# Mutating a minibinder against a Panacea domain-containing protein

The target was a Panacea domain-containing protein from Comamonadaceae.

Target sequence: MSYSAYAVANAFIRRAKEGKIFNLSPMKLQKLLFFAQAWHIKHTEGHEPLLDDTFARWAHGPVVPSLYHEFKAFGFRDINREATTLAIGPEMDVSVNIPIIPETDHSAWGLVDAIIHKYGRLSATALSAMTHQEGSAWAKKSSDGSPITIEDILADETIK

Starting binder: QFGQFTDEEILEKLKKIAPDLLAAGINAYAIIQLFQKNVPDLAKYAEFRELIAALREAVRQSDREVPRRFGYWGPNQ

Here is the predicted structure of the unmutated complex.
């Protein structure tokens, strides 16, 4: 099952509040999200992405632009709130919602926790450098804002 | 399930509340996406072009407050 980038981001933010991730800055969050997407795509052989949002090629690695705008005010500081979305309801009312991964989706939470185990102690800078490696999905083009496709991730030689 | 509301009615509502959303700390990019999500053919409504342009400028201004190496996106931006 695919989730919005905001829902998966909120799963990582929840784990940070529980003390399971340190230094969860906006850049670190983006990289952890990318590795969660990449490992899921590899595991499902491209049949189903974890995030239904696309990463763009920015100078410091893969970025979901909506989440960049959501959290950019934190700069290099730790994120201390959930990502929120806006929706218009059936009575033309506007609501602010917190997208989540349901606690009952043990598969999705298992993946989030595996990514934390593998990458969560690395700095944002180290994670960014890993996304730039030769053979990586990001490195197939310049930092031109182009989307990183499922095909790019399947071909990524660095996710192993 | 908004069959009872026209695109114009939705756009007028969004135009009315956009200042309140900004004042509440909602980023301008999220407001633009709310417009686009609810009115997919937004470009055909020229009467809202000035509002959308103002929101896009607010996005650009907020990017000027972020350190370059963090807020950078690809060439020609």
């Amino acid at each position: 099952m695919s989730y919005s980038a905001y829902a998966v981001a909120n799963a990582f933010i929840r784990r940070a509040k529980e003390g399971k991730i340190f230094n969860l800055s906006p850049m670190k969050l983006q990289k952890l999200l990318f590795f969660a997407q990449a490992w899921h795509i590899k595991h499902t052989e491209g049949h189903e992405p974890l995030l239904d949002d696309t990463f763009a090629r920015w100078a410091h690695g893969p970025v979901v632009p909506s989440l960049y705008h959501e959290f950019k005010a934190f700069g290099f500081r730790d994120i201390n709130r959930e990502a929120t979305t806006l929706a218009i309801g059936p009575e033309m009312d506007v609501s602010v919602n917190i997208p989540i991964i349901p606690e009952t989706d043990h598969s999705a939470w298992g993946l989030v926790d595996a990514i934390i185990h593998k990458y969560g102690r690395l700095s944002a800078t180290a994670l960014s450098a890993m996304t730039h490696q030769e053979g990586s999905a990001w490195a197939k083009k310049s930092s031109d804002g182009s989307p990183i496709t499922i095909e790019d991730i399947l071909a990524d030689e660095t996710i192993k | 399930q908004f069959g009872q509301f026209t695109d114009e009615e939705i756009l007028e509502k969004l135009k009315k509340i956009a200042p309140d959303l900004l004042a509440a700390g909602i980023n301008a990019y999220a407001i633009i996406q709310l417009f686009q999500k609810n009115v997919p053919d937004l470009a055909k409504y020229a009467e809202f072009r000035e509002l959308i342009a103002a929101l896009r400028e607010a996005v650009r201004q907020s990017d000027r407050e972020v350190p370059r190496r963090f807020g950078y996106w690809g060439p020609n931006q």

All structures and binding effects described here were inferred by computation, and none was observed experimentally.

Variant 1. After the binder mutations L14→D and L21→F, predicted affinity was far lower. Both lay in helix 1, where L14 had rested against the target's I88 and L21 had grazed its L86. The variant could not be placed reliably on the target, so its contacts were unknown. A carboxylate probably suited this hydrophobic strand poorly, although the bulkier phenylalanine may have shared the blame.

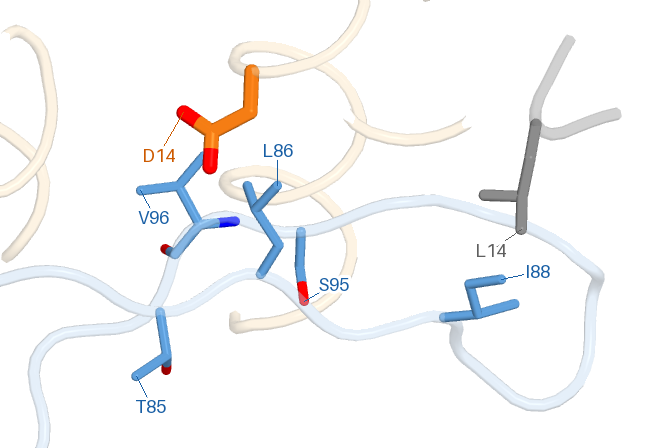
L14→D laid onto the earlier pose near target L86, I88 and V96, with the old side chain gray, the new one orange and target residues blue. In every panel, a dashed line is a polar contact in that particular model; the discussion ignores those that don't recur across predictions.

Variant 2. N27→L, in the loop before helix 2, weakened predicted binding. The asparagine had lain against the target's H69 and hydrogen-bonded to its E70. Leucine still touched E70 but could not form that bond, and it lost H69. New contacts from binder A30 and L34 to the target strands did not compensate, suggesting that the polar pairing mattered.

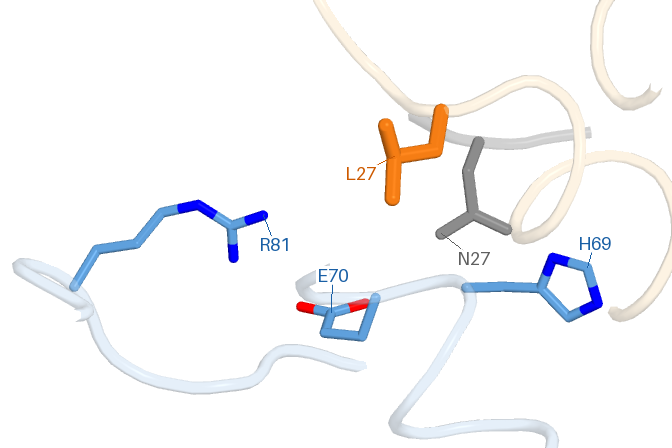
N27→L with target H69, E70 and R81.

Variant 3. For D41→G in helix 3, the computed outcome was a large gain, and this variant became the working design. Neither residue made steady contact with the target. Elsewhere, binder F2 reached the target's M92, and Q4 and F5 engaged its E91, while binder L14 and W73 lost their contacts with target I88 and W58, respectively. Glycine may have let the binder settle differently, but the contacts did not establish a cause.

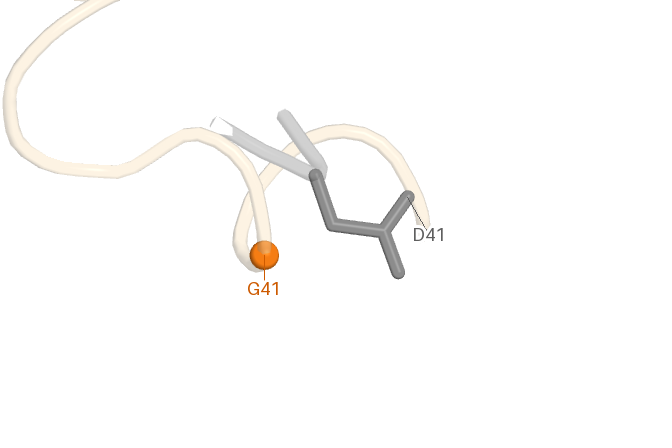
D41→G, with no target residue close enough to draw.

Variant 4. The combination of P19→A, P67→F and P75→Y was predicted to enhance affinity, and all three were carried into the working design. P19 in helix 1 had no steady target contact, P67 in helix 4 had grazed the target's G75, and P75 in the C-terminal loop had brushed its W58, S143 and G145. None of the replacements made steady contact. However, binder F70 gained contacts with target A73 and F76, while binder Y72 lost a hydrogen bond to the backbone of target P26, and binder R69 approached the like-charged target R77. Removing prolines may have eased the backbone, but no single mutation could be credited.

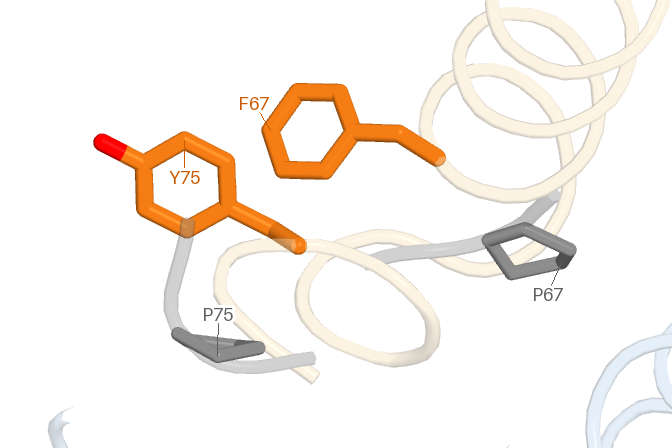
P75→Y and P67→F, with the old binder laid onto the new pose and no target residue close enough to draw.

Variant 5. The F70→Y change in helix 4 seemed to do little to predicted binding, and it was not retained. Tyrosine kept the contacts with the target's G75 and F76 but lost A73, and binder R69 was no longer close to target R77. Either aromatic ring appeared to serve this patch.

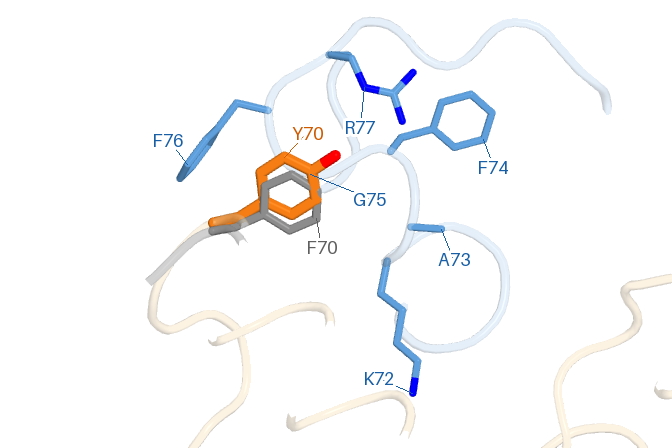
F70→Y with target A73, G75, F76 and R77.

Variant 6. After N76→P in the C-terminal loop, modelled affinity was about the same. Asparagine had only skimmed the target's W58 and A59, whereas proline sat against its W58 and Y68. Proline rings often stack well on aromatic side chains, but these contacts brought no clear benefit, and the working design stood.

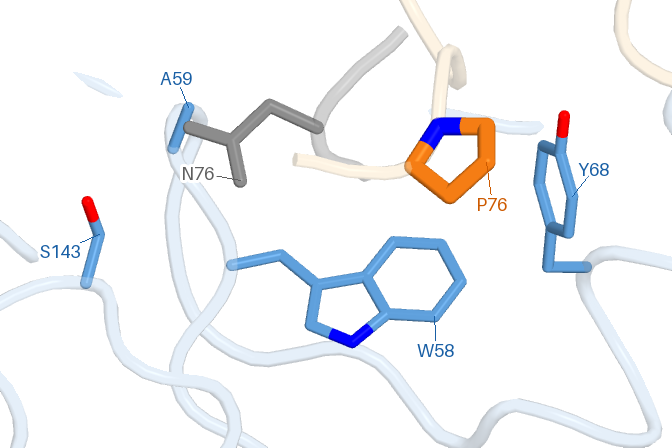
N76→P with target W58, A59 and Y68.

Variant 7. Y45→K, in a binder loop, left predicted binding essentially as it was. Neither side chain steadily touched the target, which probably explained the tolerance for a new charge. Binder F5 lost its contact with target E91, and binder I26 its contact with target L86, at no evident cost.

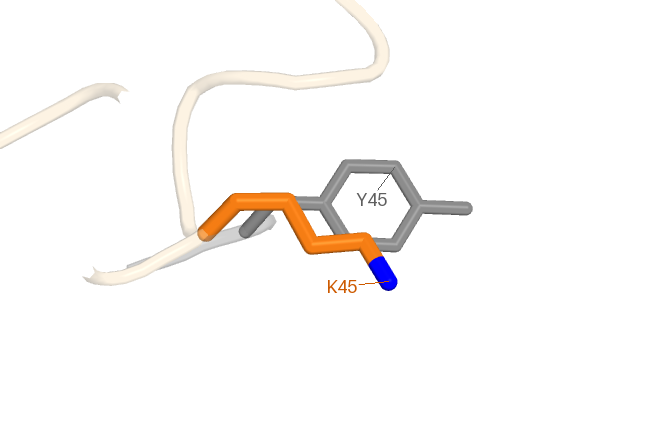
Y45→K, with no target residue close enough to draw.

Variant 8. For F2→Y, I10→E and N27→S, the predicted outcome relative to the working design was a loss. Near the N-terminus, Y2 kept the contacts with the target's I88, P90 and M92 and added a hydrogen bond to the I88 backbone. E10 in helix 1 still touched target M92, but set a charge beside that nonpolar side chain. The short S27 hardly reached target H69 and lacked the bond to E70. That loss echoed variant 2, although the effects of the three mutations could not be separated.

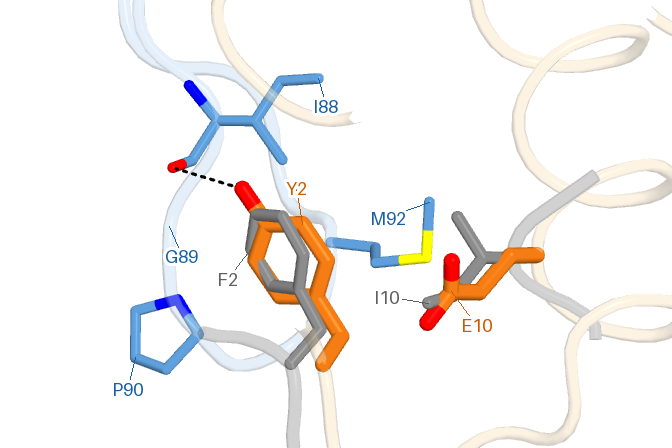
F2→Y and I10→E with target I88, G89, P90 and M92.

Variant 9. D63→F in helix 4 was computed to reduce affinity. The aspartate had formed a salt bridge with the target's K72 and a hydrogen bond with its Y68. Phenylalanine exchanged these for packing against target W58, Y68 and H69, and the bond between binder N27 and target E70 also disappeared. Added aromatic contact apparently could not replace the polar interactions along this target helix.

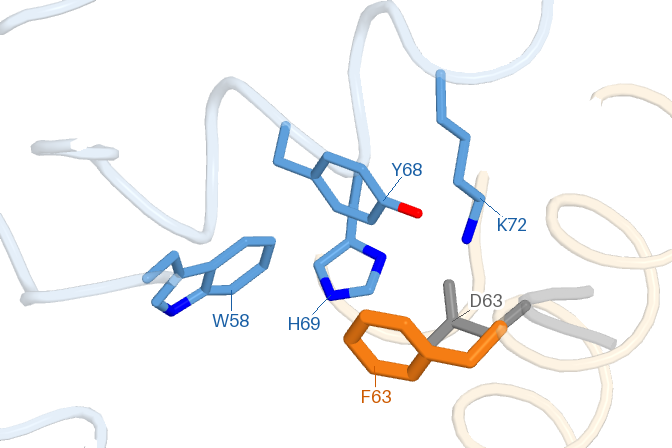
D63→F with target W58, Y68, H69 and K72.

Variant 10. The G74→P change in the C-terminal loop appeared to make little difference to computed affinity, and the working design was kept. Glycine had lightly touched the target's Y68, and proline just as lightly touched its A59. The loop evidently accepted a more rigid residue without gaining a firm contact.

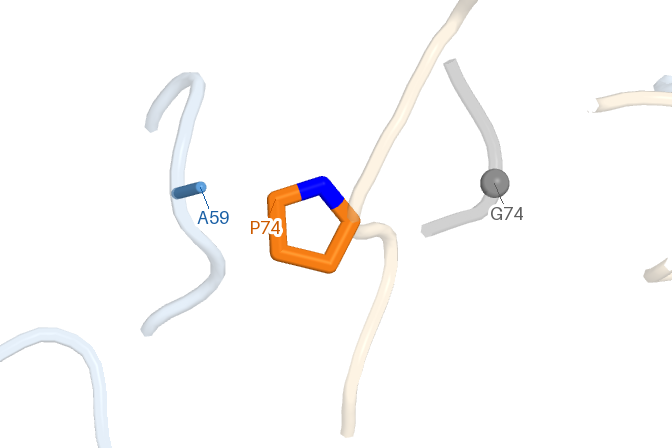
G74→P near target A59, with the old binder laid onto the new pose.

Variant 11. After W73→F in the same loop, expected affinity was roughly unchanged. Tryptophan had leaned on the target's M27, while the smaller phenylalanine only brushed its F76. The M27 contact at this position therefore seemed dispensable.

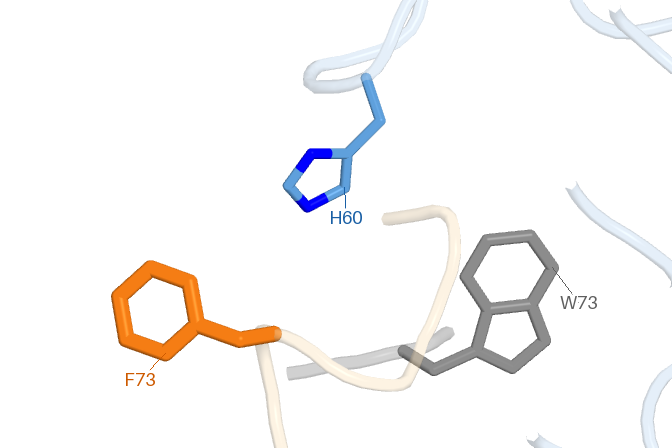
W73→F near target H60, with the old binder laid onto the new pose.

Variant 12. Together, F70→Y and G74→P left modelled binding about where it had been. Y70 retained the target's G75 and F76 and hydrogen-bonded to the backbone of its A73, while P74 nestled against target W58 and Y68. These plausible contacts produced no clear advantage over the original phenylalanine and glycine, and the pair was not adopted.

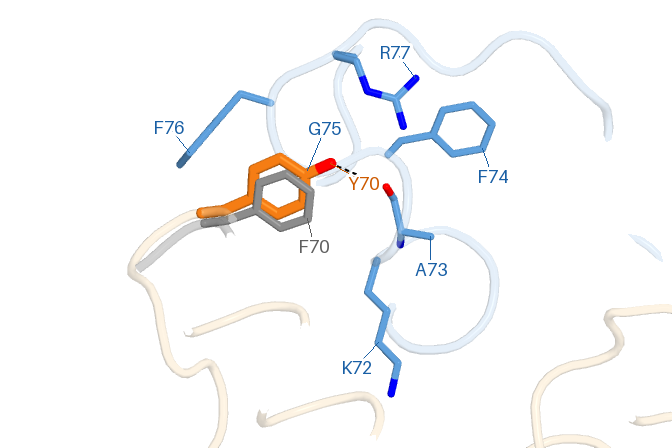
F70→Y with target K72, A73, G75 and F76.

Variant 13. For Y29→E, D63→E and F70→L, the predicted result was a large loss. Y29 in helix 2 had covered the target's P65, S66 and H69. Glutamate gave up the first two, though it hydrogen-bonded to H69 and formed a salt bridge with target K72. E63 also paired with K72 but lost the bond to Y68, and L70 kept only target G75. Binder N27 and S62 lost their hydrogen bonds as well. An extra salt bridge apparently could not offset losing these bonds and two aromatic rings.

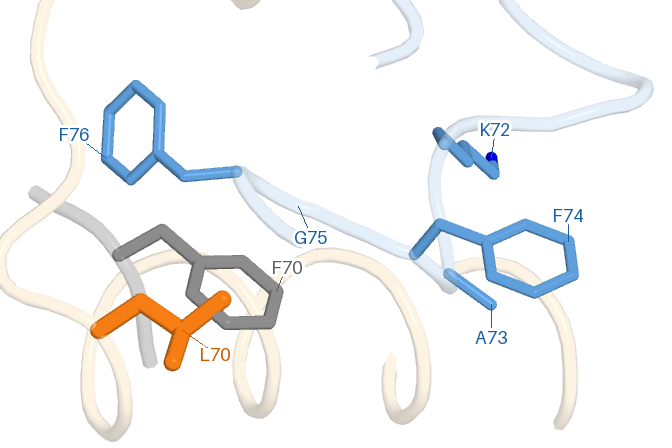
F70→L with target A73, G75 and F76.

Variant 14. D63→N was predicted to be nearly neutral for affinity and was not carried forward. Asparagine replaced the salt bridge to the target's K72 with a hydrogen bond and lost the bond to its Y68. Read alongside variant 9, this suggested that position 63 needed a polar partner for K72 more than it needed a negative charge.

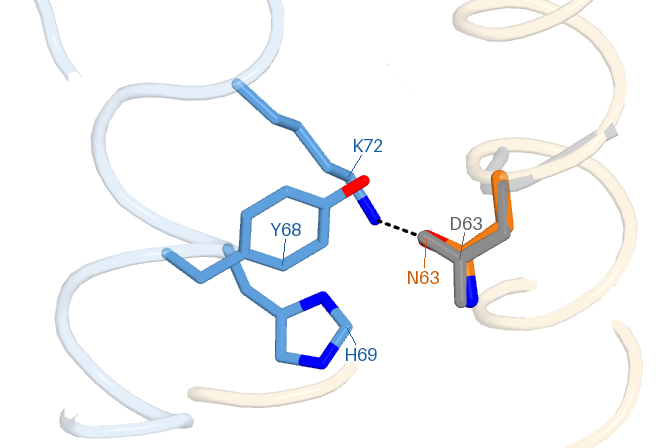
D63→N with target Y68, H69 and K72.

Variant 15. The A30→G, N38→A and D63→G changes seemed to hurt predicted binding severely. In helix 2, G30 grazed the target's L86 as alanine had, while A38 retained little of the asparagine's contact with target I88. G63 had no side chain to bond with target Y68 or K72, although the backbone of binder V59 picked up K72. Binder N27, Y29 and F70 each lost a contact. The two glycines may also have loosened their helices, but each mutation's share remained unknown.

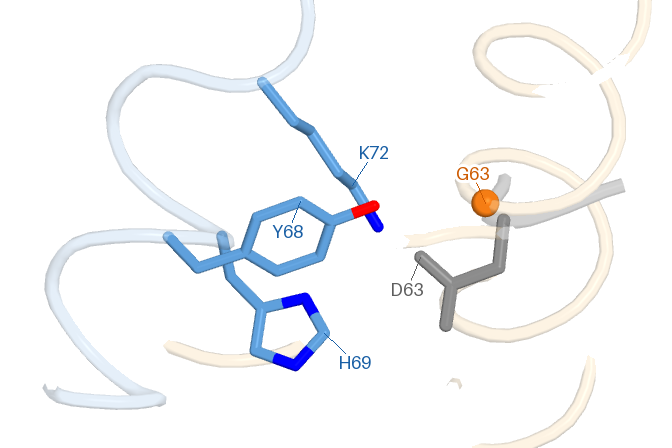
D63→G with target Y68, H69 and K72.

Variant 16. After K13→I and Q77→L, computed affinity stayed about level. In helix 1, isoleucine touched the target's M92 as lysine had. At the C-terminus, Q77 had rested on target W58, whereas L77 lay against P26, M27 and Y68 and bonded through its backbone to target K31. Binder I26 and F70 lost contacts with target L86 and F76, respectively, so gains and losses may have cancelled.

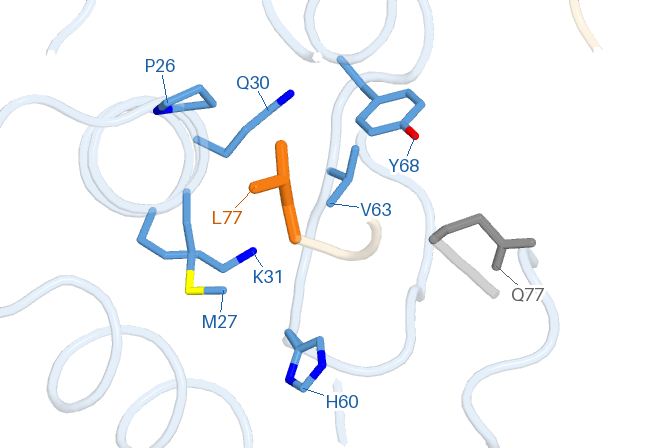
Q77→L near target P26, M27, K31 and Y68, with the old binder laid onto the new pose.

Variant 17. Y29→V, A30→W and S62→W greatly weakened predicted binding. Valine held none of the tyrosine's contacts with the target's P65, S66 and H69. W30, replacing an alanine that had skimmed target L86, reached target Y6 and S66 and hydrogen-bonded to E70, while binder N27 lost both H69 and E70. In helix 4, W62 touched target A73 but gave up the serine's bond to K72. The bulky rings may have disrupted the close fit along the target helix, compounding the loss of Y29.

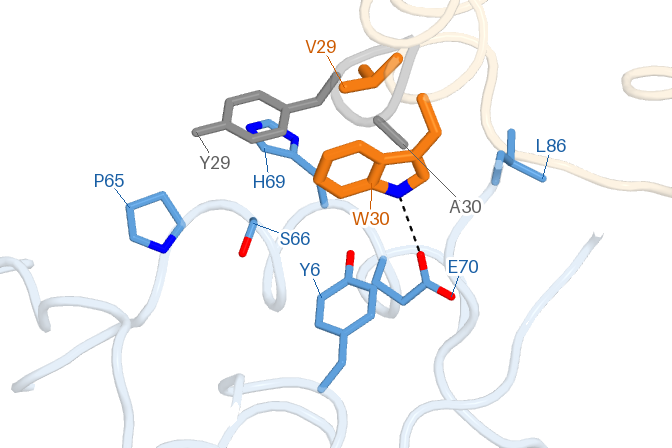
A30→W and Y29→V with target Y6, P65, S66, H69 and E70.

Variant 18. For L21→Q, N27→W and D63→H, the modelled outcome was a steep loss. L21 had by now been seated against the target's L86 and V94, which the polar glutamine scarcely reached. W27 touched target S66 and hydrogen-bonded to H69 but lost E70, and binder Y29 lost target P65 and H69. H63 only brushed target Y68 and H69 and had no link to K72. Hydrophobic and polar contacts had suffered together, and any of the three mutations could have contributed.

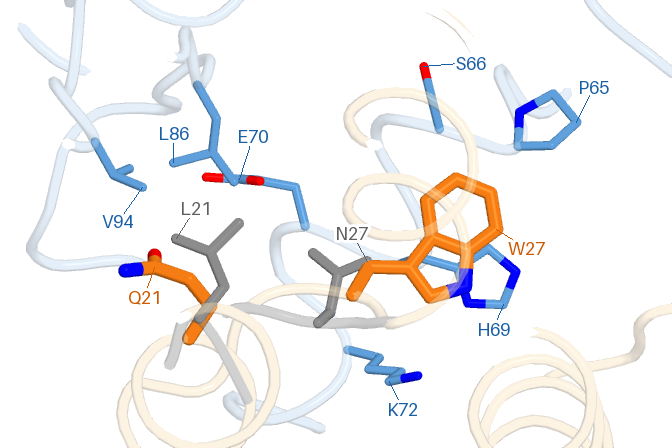
N27→W and L21→Q with target S66, H69, E70, L86 and V94.

Variant 19. The pair G74→P and N76→P was predicted to enhance affinity and entered the working design. Where the old residues had made only glancing contacts, P74 lay against the target's W58 and Y68 and formed a backbone-to-backbone hydrogen bond with its A59, while P76 met target W58, D144 and G145. Binder Y72 gained target H60 and binder Y75 bonded to target H69, although D63 lost its bond to Y68. Each proline alone had been about neutral, so the two together probably stiffened the loop in a shape that fitted around W58.

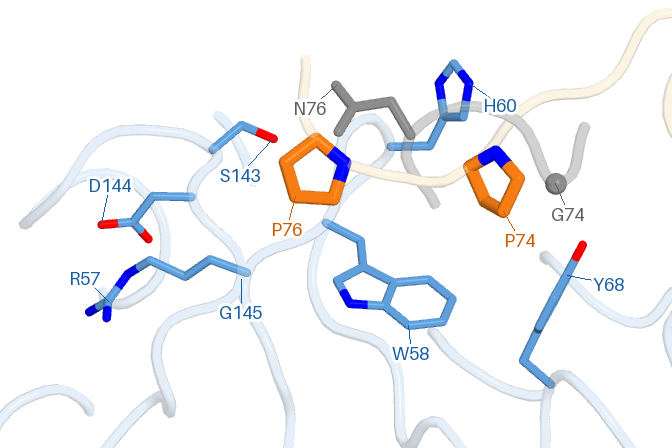
N76→P and G74→P with target W58, Y68, D144 and G145.

Variant 19 was the best design overall. It carried P19→A, D41→G, P67→F, G74→P, P75→Y and N76→P, had a confidently modelled interface, and was predicted to bind far better than the starting binder.

Final binder: QFGQFTDEEILEKLKKIAADLLAAGINAYAIIQLFQKNVPGLAKYAEFRELIAALREAVRQSDREVFRRFGYWPYPQ

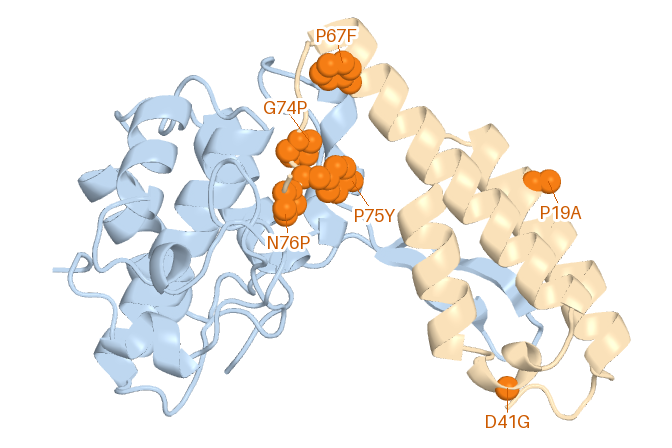
The final complex, with the target pale blue, the binder pale orange and side chains that differ from the start shown as orange spheres.

The predictions favored a binder that covered three regions of this target. The strand surface of target L86, I88, M92 and V94 was met by largely hydrophobic side chains, including binder F2, F5, I10, L14, I17, L21, I26 and L34. Variants with charged or polar residues at 10, 14 or 21 fared worse, though always alongside other mutations.

Along the target helix, the predictions favored asparagine at binder position 27 to bond with E70, and aspartate or asparagine at 63 to engage K72, which binder S62 also held. The better designs kept tyrosine at 29 over target P65, S66 and H69, and phenylalanine or tyrosine at 70 beside target G75 and F76. The changes to avoid were nonpolar replacements at 27 or 63, and combinations that removed the ring at 29 or put glycine or tryptophan at both 30 and the 62–63 site.

Around target W58 and Y68, the predictions favored prolines at both 74 and 76, flanking Y75. They also favored glycine at 41, away from the interface, while several variants that added contacts brought no predicted gain.